The target was the ferredoxin subunit of nitrite reductase or a ring-hydroxylating dioxygenase.

Target sequence: MSAGQLRLCHRDDIPEGAARGFLPLPDAPRNVIVVNRGGQLHAYMDSCPHYRGGTPMAWRKDAYLDAEGAHIACHAHGALFDIETGACVSGPCLGRKLTRVPLSEAPDGSISVPAQVAGRAARES

Starting minibinder sequence: QSLLELVERLIRENGLIDKFLEQPKPDYKSPEFQLVYNAFKKRYSFDRIIHSIFVVLYRVQNAQ

The predicted pose of the binder on its target:
Amino acid sequence: MSAGQLRLCHRDDIPEGAARGFLPLPDAPRNVIVVNRGGQLHAYMDSCPHYRGGTPMAWRKDAYLDAEGAHIACHAHGALFDIETGACVSGPCLGRKLTRVPLSEAPDGSISVPAQVAGRAARES
Amino acid sequence: QSLLELVERLIRENGLIDKFLEQPKPDYKSPEFQLVYNAFKKRYSFDRIIHSIFVVLYRVQNAQ
């Protein structure tokens, strides 16, 4: 593991077709969303770009997908985002993207993120 | 006082956390939602009020 990495979760914490939110540190202002699609993990900041302060996207804990499980959804205003790219594909965020979070996976299945991720959502106010 | 602080206070003083969390999705027609929205709609945009409600619920569900 390179310096400046934070352990986020284990890959088994996110079953196929599921999304989960994880805090990179206990006092971080936002989750990292991790989506398992086809055995591949995709991660984004829990911060919808429709609002400058970055709105958390789930009404209930971990409920980050649309009803069909096909897109990441901002449940505040209904924007849909492509799971693999983070690009808005429907709704008021067209032309915008979620902030992608790089993941590092260890041989034991531990998932880590760059430490800088813990500070990025601190722009709300 | 920031809007977020005012929204959080109103939600907590009226016991709305549990009522919001009983909704599987946001129900913008619910009495609890309308109570918060009507309190601030003359000064603040819909998007800003909704943002504040989502942040409050996020903090409750992800604190600790």
């Amino acid at each position: 593991m390179s310096a400046g990495q934070l352990r986020l979760c284990h890959r088994d914490d996110i079953p196929e077709g599921a999304a989960r939110g994880f805090l990179p540190l206990p006092d971080a202002p936002r989750n990292v969303i991790v989506v398992n699609r086809g055995g591949q993990l995709h991660a984004y900041m829990d911060s919808c770009p429709h609002y400058r302060g970055g709105t958390p996207m789930a009404w209930r804990k971990d409920a980050y997908l649309d009803a069909e499980g096909a897109h990441i959804a901002c449940h505040a205003h209904g924007a849909l985002f492509d799971i693999e790219t983070g690009a808005c594909v429907s709704g008021p965020c067209l032309g915008r993207k979620l902030t992608r979070v790089p993941l590092s996976e260890a041989p034991d299945g531990s998932i880590s993120v760059p430490a800088q991720v813990a500070g990025r959502a601190a722009r709300e106010s | 006082q920031s809007l977020l602080e005012l929204v959080e206070r109103l939600i907590r003083e009226n016991g709305l956390i549990d009522k919001f969390l009983e909704q599987p999705k946001p129900d913008y027609k619910s009495p609890e939602f309308q109570l918060v929205y009507n309190a601030f709609k003359k000064r603040y945009s819909f998007d800003r009020i909704i943002h504040s409600i989502f942040v409050v619920l996020y903090r409750v569900q992800n604190a600790q």

All structures and outcomes were predicted rather than measured, and may not reflect real binding.

The first candidate changed binder valine 55 to isoleucine and leucine 57 to phenylalanine, both in helix 4, where they had rested against target Pro56 and Trp59, respectively. It was predicted to behave as a weaker binder than the starting design, which remained the template, the best design so far. Both new side chains kept these partners, but binder Phe20 and Asn62 lost hydrogen bonds to target Trp59 and Lys61. The added bulk may have shifted the helix.

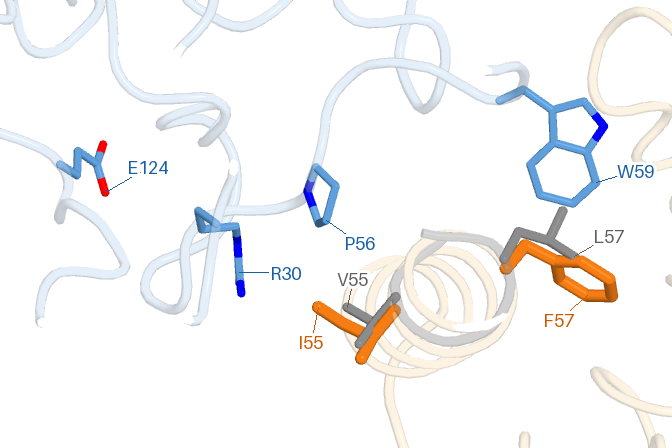
Valine 55 to isoleucine and leucine 57 to phenylalanine, with old side chains in gray, new ones in orange and target residues, including Pro56 and Trp59, in blue. Dashes in these pictures mark polar contacts in a single prediction; the text counts only contacts that most of the models share.

At the same contacts, the next candidate changed valine 55 to tyrosine and leucine 57 to tryptophan. This form was expected to grip the target far less tightly, and it could not be placed with confidence. Crowding by one or both large rings was a plausible cause.

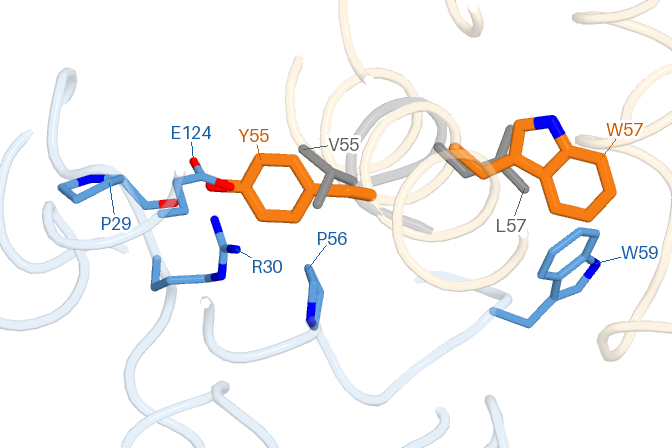
Valine 55 to tyrosine and leucine 57 to tryptophan, overlaid on the template's pose near target Pro56 and Trp59.

The edit of histidine 51 to glutamine replaced a helix 4 residue that lay against target Tyr51 and Thr55 and hydrogen-bonded to the latter. Predicted binding was weaker than the template's. Glutamine kept the contact with target Tyr51 and bonded to the backbone of target Gly54, but left Thr55. The histidine ring probably combined packing and hydrogen bonding in a way that a flexible amide could not.

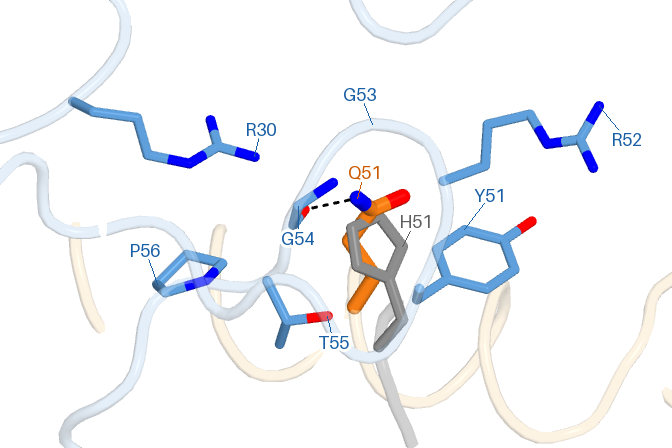
Histidine 51 to glutamine, with target Tyr51, Gly54 and Thr55.

Isoleucine 50 to alanine was then paired with phenylalanine 54 to arginine, also in helix 4. The isoleucine had only grazed target Ala76, whereas the phenylalanine sat in a pocket of target Thr55, Pro56, Ala58, Trp59, His75 and Ala76. The candidate was modelled as a severely compromised binder, with no reliable placement. Burying a charge in this largely nonpolar pocket was the likelier problem, although the edits were not separated.

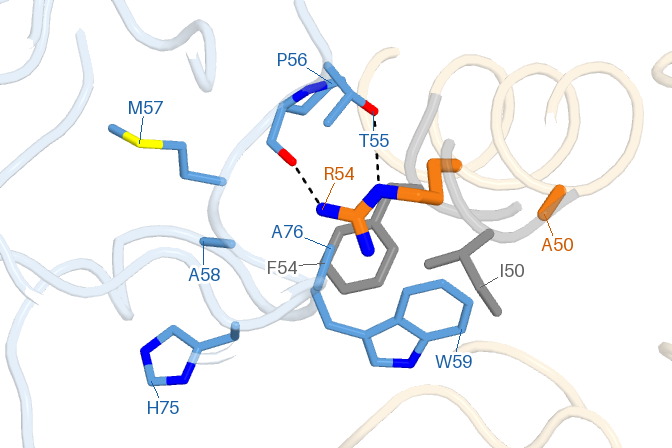
Isoleucine 50 to alanine and phenylalanine 54 to arginine, with target Pro56, Trp59 and Ala76.

Near the end of helix 4, glutamine 61 was changed to aspartate. The glutamine had hydrogen-bonded to the backbone of target Trp59 and Lys61 while lying along Arg60 and Lys61. The computed grip of this form was much looser. Aspartate formed a salt bridge with target Arg60 and kept the Lys61 bond, but target Trp59 lost its hydrogen bonds to this position and to binder Phe20 and Gln23. A shorter side chain with no hydrogen to donate apparently could not sustain that network.

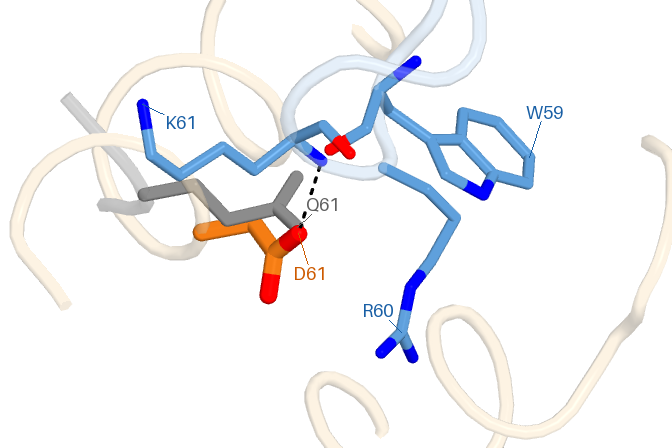
Glutamine 61 to aspartate, with target Trp59, Arg60 and Lys61.

Another candidate combined leucine 21 to tyrosine, in helix 2, with phenylalanine 54 to tyrosine. The leucine's backbone had bonded to target Arg60, and the phenylalanine had occupied the pocket beside target Trp59. The variant was predicted to bind far less tightly than the template, and its position on the target was uncertain. The pocket may have had no place for a hydroxyl, though the edit at 21 could also have been responsible.

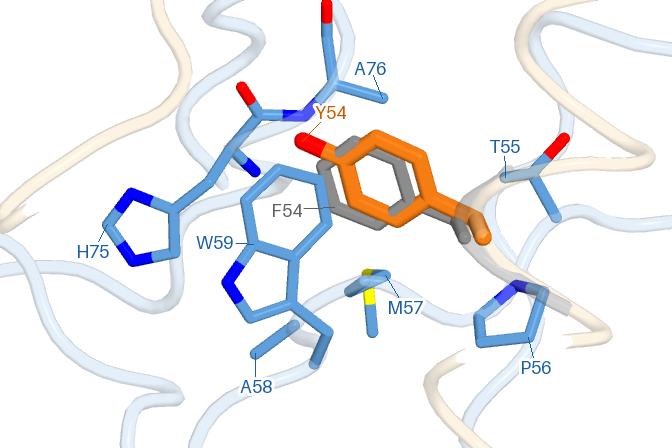
Phenylalanine 54 to tyrosine, with target Thr55, Trp59 and His75.

Phenylalanine 54 to tryptophan altered the same pocket residue alone. In the prediction, this candidate behaved as a much poorer binder. Tryptophan retained the pocket contacts and added target Met57, but binder Ile53 no longer touched target Trp59, and binder Phe20 lost its hydrogen bond there. The larger ring seemed to fit only at its neighbours' expense.

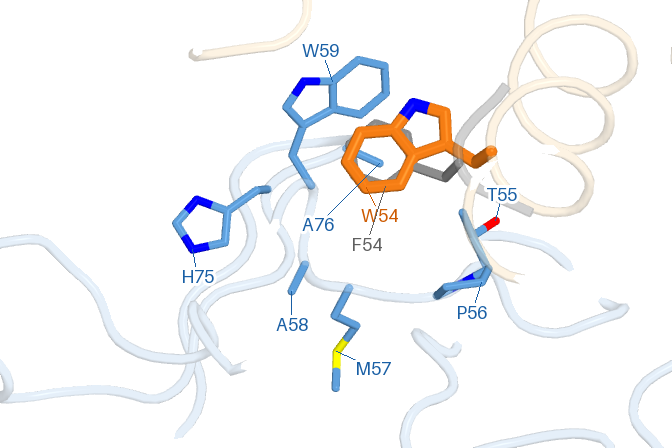
Phenylalanine 54 to tryptophan, with target Met57, Trp59 and Ala76.

Histidine 51 to tryptophan revisited the binder's contact with target Tyr51 and Thr55. This form was expected to hold the target far more weakly, and no dependable complex emerged. Tryptophan was probably too large to reproduce the histidine's fit and hydrogen bond.

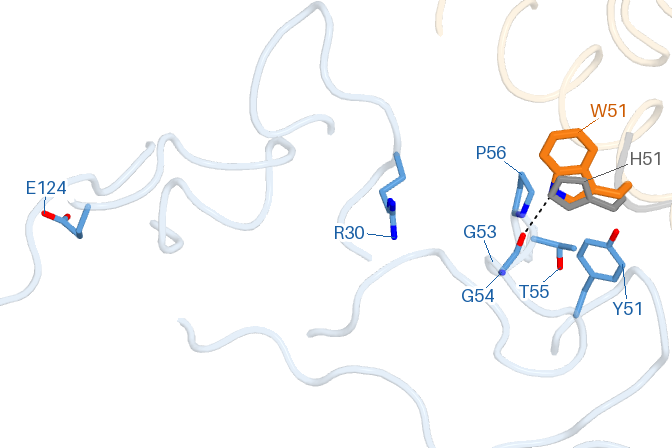
Histidine 51 to tryptophan, with target Tyr51, Thr55 and Pro56.

Glutamine 61 to tyrosine replaced the amide that bonded to the backbone of target Trp59 and Lys61. Predicted binding fell far below the template's, and the binder could not be positioned reliably. A rigid ring presumably could not present the same bonding groups to the target backbone.

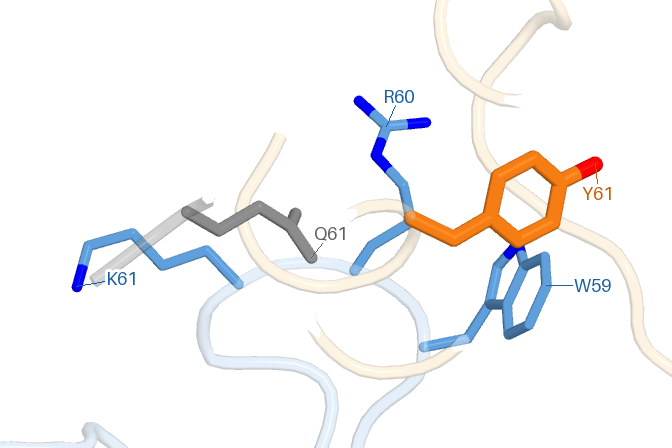
Glutamine 61 to tyrosine, overlaid on the template's pose near target Trp59, Arg60 and Lys61.

Tyrosine 28 to glutamate was next combined with isoleucine 50 to tyrosine. From a binder loop, Tyr28 had hydrogen-bonded to the backbone of target Ala76, which binder Ile50 lightly brushed. The candidate was modelled as a greatly impaired binder with an uncertain placement. Loss of the hydroxyl at 28 or crowding at 50 could each have accounted for this.

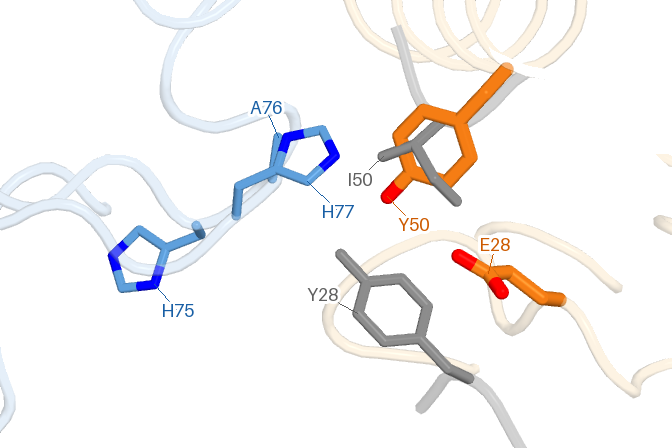
Tyrosine 28 to glutamate and isoleucine 50 to tyrosine, with target His75, Ala76 and His77.

Glutamine 61 to leucine put a nonpolar side chain of similar size beside target Trp59, Arg60 and Lys61. The expected grip was far weaker, again without a trustworthy complex, so the starting design was still the template. Because leucine's side chain cannot form hydrogen bonds, the result suggested that filling this space was not enough.

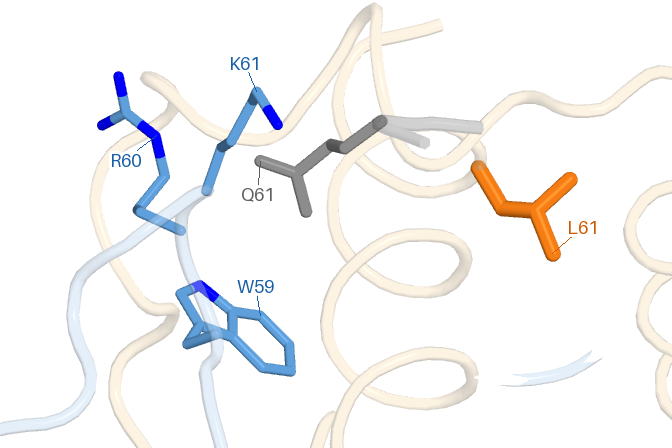
Glutamine 61 to leucine, overlaid on the template's pose near target Trp59, Arg60 and Lys61.

Valine 55 to glutamate introduced a charge where helix 4 met target Pro56. This variant was predicted to bind more tightly and became the template. Glutamate kept the Pro56 contact and formed a salt bridge with target Arg30, although binder Phe54 lost its own Pro56 contact. The gain probably came from reaching a positive charge that valine could not engage.

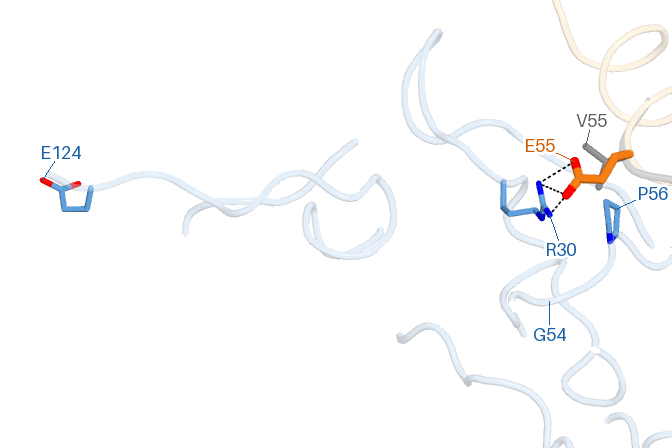
Valine 55 to glutamate, with target Arg30 and Pro56.

With binder Glu55 carried forward, proline 24 was changed to glutamate at a loop position that only skimmed target Trp59 and Arg60. The candidate was predicted to behave much like the template and was not kept. Glutamate remained equally peripheral and made no salt bridge, suggesting that a nearby opposite charge was not sufficient in itself.

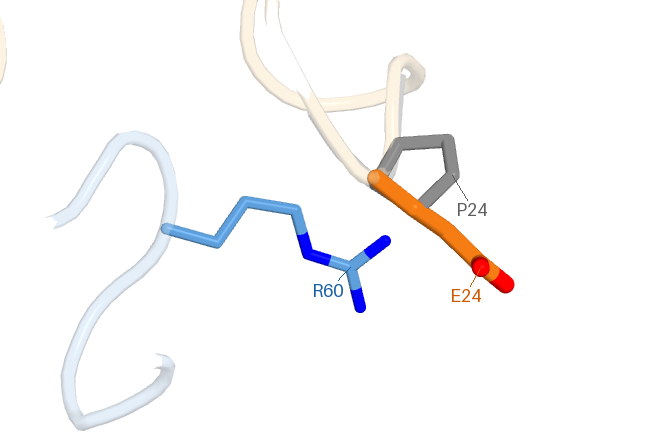
Proline 24 to glutamate, with target Arg60.

At that same loop position, proline 24 to tyrosine was paired with phenylalanine 20 to methionine. The phenylalanine, in helix 2, had leaned on target Trp59 and bonded to it through the backbone. This form had a far weaker computed grip. Methionine preserved both interactions, while tyrosine reached target Ala63 and His75 and bonded to the backbone of target Leu65. The contacts did not explain the decline.

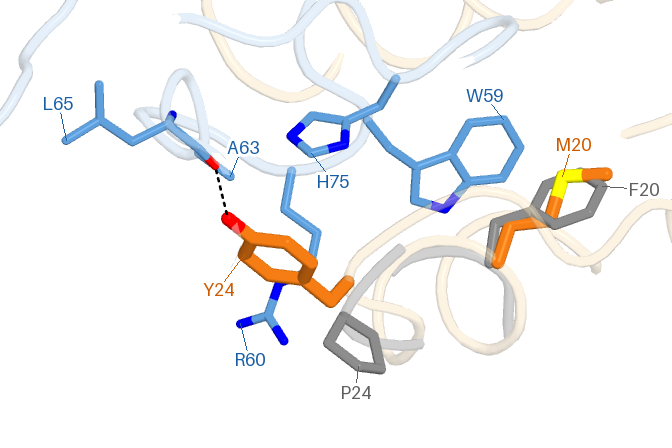
Phenylalanine 20 to methionine and proline 24 to tyrosine, with target Trp59, Ala63, Leu65 and His75.

Lysine 25 to alanine accompanied phenylalanine 54 to glycine. The loop lysine had scarcely met target Trp59, while the phenylalanine filled the adjoining pocket. Predicted binding was much weaker than the template's. Alanine only grazed target His75, glycine left the pocket nearly empty, and binder Phe20, Leu21 and Gln23 lost their backbone bonds to target Trp59 and Arg60. Removal of the pocket side chain was the probable cause, though it was not tested alone.

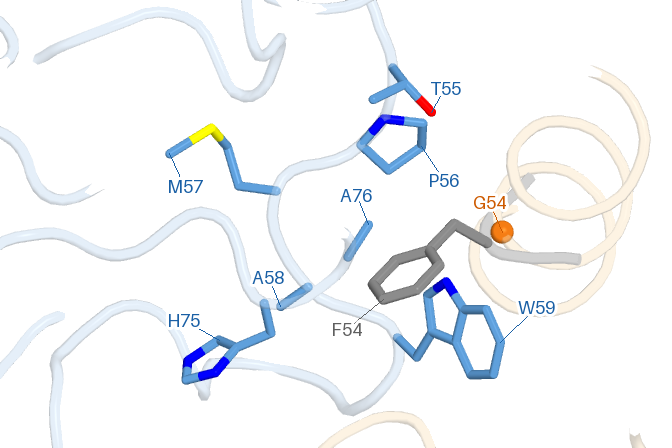
Phenylalanine 54 to glycine, with target Pro56, Trp59 and His75.

Glutamine 61 to tyrosine was then tried on the Glu55 template, where the glutamine still bonded to the backbone of target Trp59 and Lys61. It was modelled as a severely weakened binder. Tyrosine lay along target Ala58 through Lys61, but exchanged the original bonds for one to the Ala58 backbone, and binder Asn62 lost its bond to target Lys61. Broader packing apparently did not replace the amide's bonding pattern.

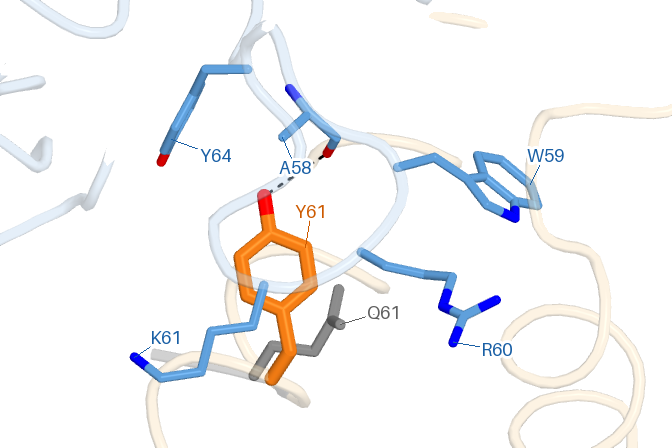
Glutamine 61 to tyrosine, with target Ala58, Trp59, Arg60 and Lys61.

Phenylalanine 54 to methionine, in the pocket, was combined with tyrosine 58 to phenylalanine, one helical turn away. The tyrosine had touched target Arg30, Asn31 and Pro56 and bonded to the Asn31 backbone. This form was expected to grip more tightly, and both edits entered the template. Methionine gained target Pro56 and gave up His75, while binder Phe58 lost the hydrogen bond but added target Pro29. Binder Glu22 and Pro24 also engaged target Arg60, as binder Gln23 lost its bond to Trp59. A flexible nonpolar chain may have fitted the pocket better, but neither edit could be credited alone.

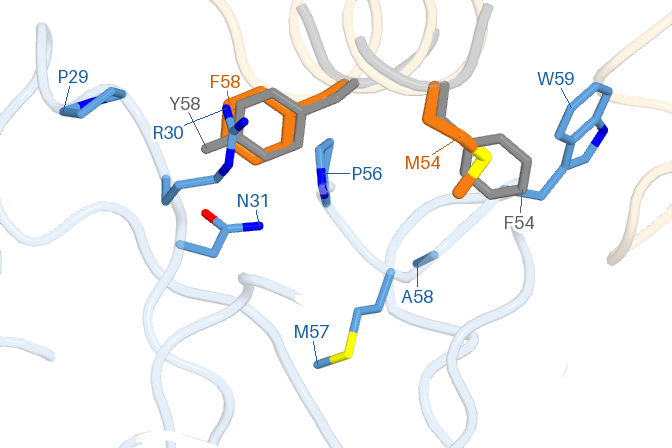
Phenylalanine 54 to methionine and tyrosine 58 to phenylalanine, with target Pro29, Asn31, Pro56 and Trp59.

Aspartate 27 to asparagine was tested with arginine 48 to glutamine. The loop aspartate had no consistent target contact, and the arginine, in helix 4, lay against target Tyr51. The variant was predicted to bind about as tightly as the template, which was retained. Asparagine also found no steady partner and glutamine only brushed target Tyr51, suggesting that the arginine's packing had contributed little.

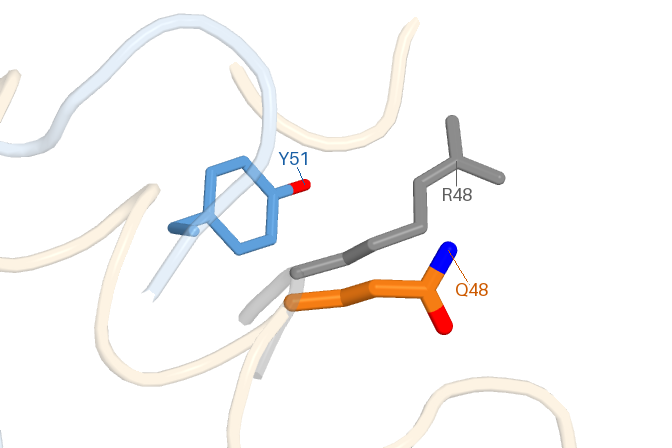
Arginine 48 to glutamine, with target Tyr51.

The best design therefore carried valine 55 to glutamate, phenylalanine 54 to methionine and tyrosine 58 to phenylalanine. It was predicted to bind far better than the starting design, through a confidently modelled interface.

Final sequence: QSLLELVERLIRENGLIDKFLEQPKPDYKSPEFQLVYNAFKKRYSFDRIIHSIMEVLFRVQNAQ

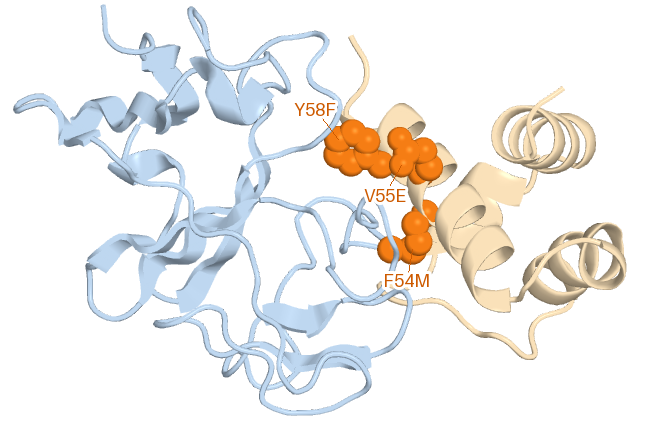
The final complex, with the target in pale blue, the binder in pale orange and the changed side chains Met54, Glu55 and Phe58 as orange spheres.

Overall, the predictions favored a binder that surrounded target Trp59 with the nonpolar side chains of Phe20, Pro26, Ile53 and Leu57, supported by backbone hydrogen bonds from helix 2. Binder position 54 called for a moderately sized nonpolar residue, with methionine doing best in the company of phenylalanine at 58. Around this core, the preferred binder residues were glutamate at 55 to pair with target Arg30, histidine at 51 to meet target Tyr51 and Thr55, and glutamine at 61 to bond to the target backbone.

The predictions disfavored tryptophan at binder position 54, glutamine or tryptophan at 51, and aspartate, leucine or tyrosine at 61. On the less direct evidence of paired edits, they also argued against arginine, tyrosine or glycine at 54, bulkier hydrophobic residues at 55 and 57, and replacement of binder Phe20 or Tyr28. New contacts generally did not repay the loss of the hydrogen bonds made by binder His51 and Gln61.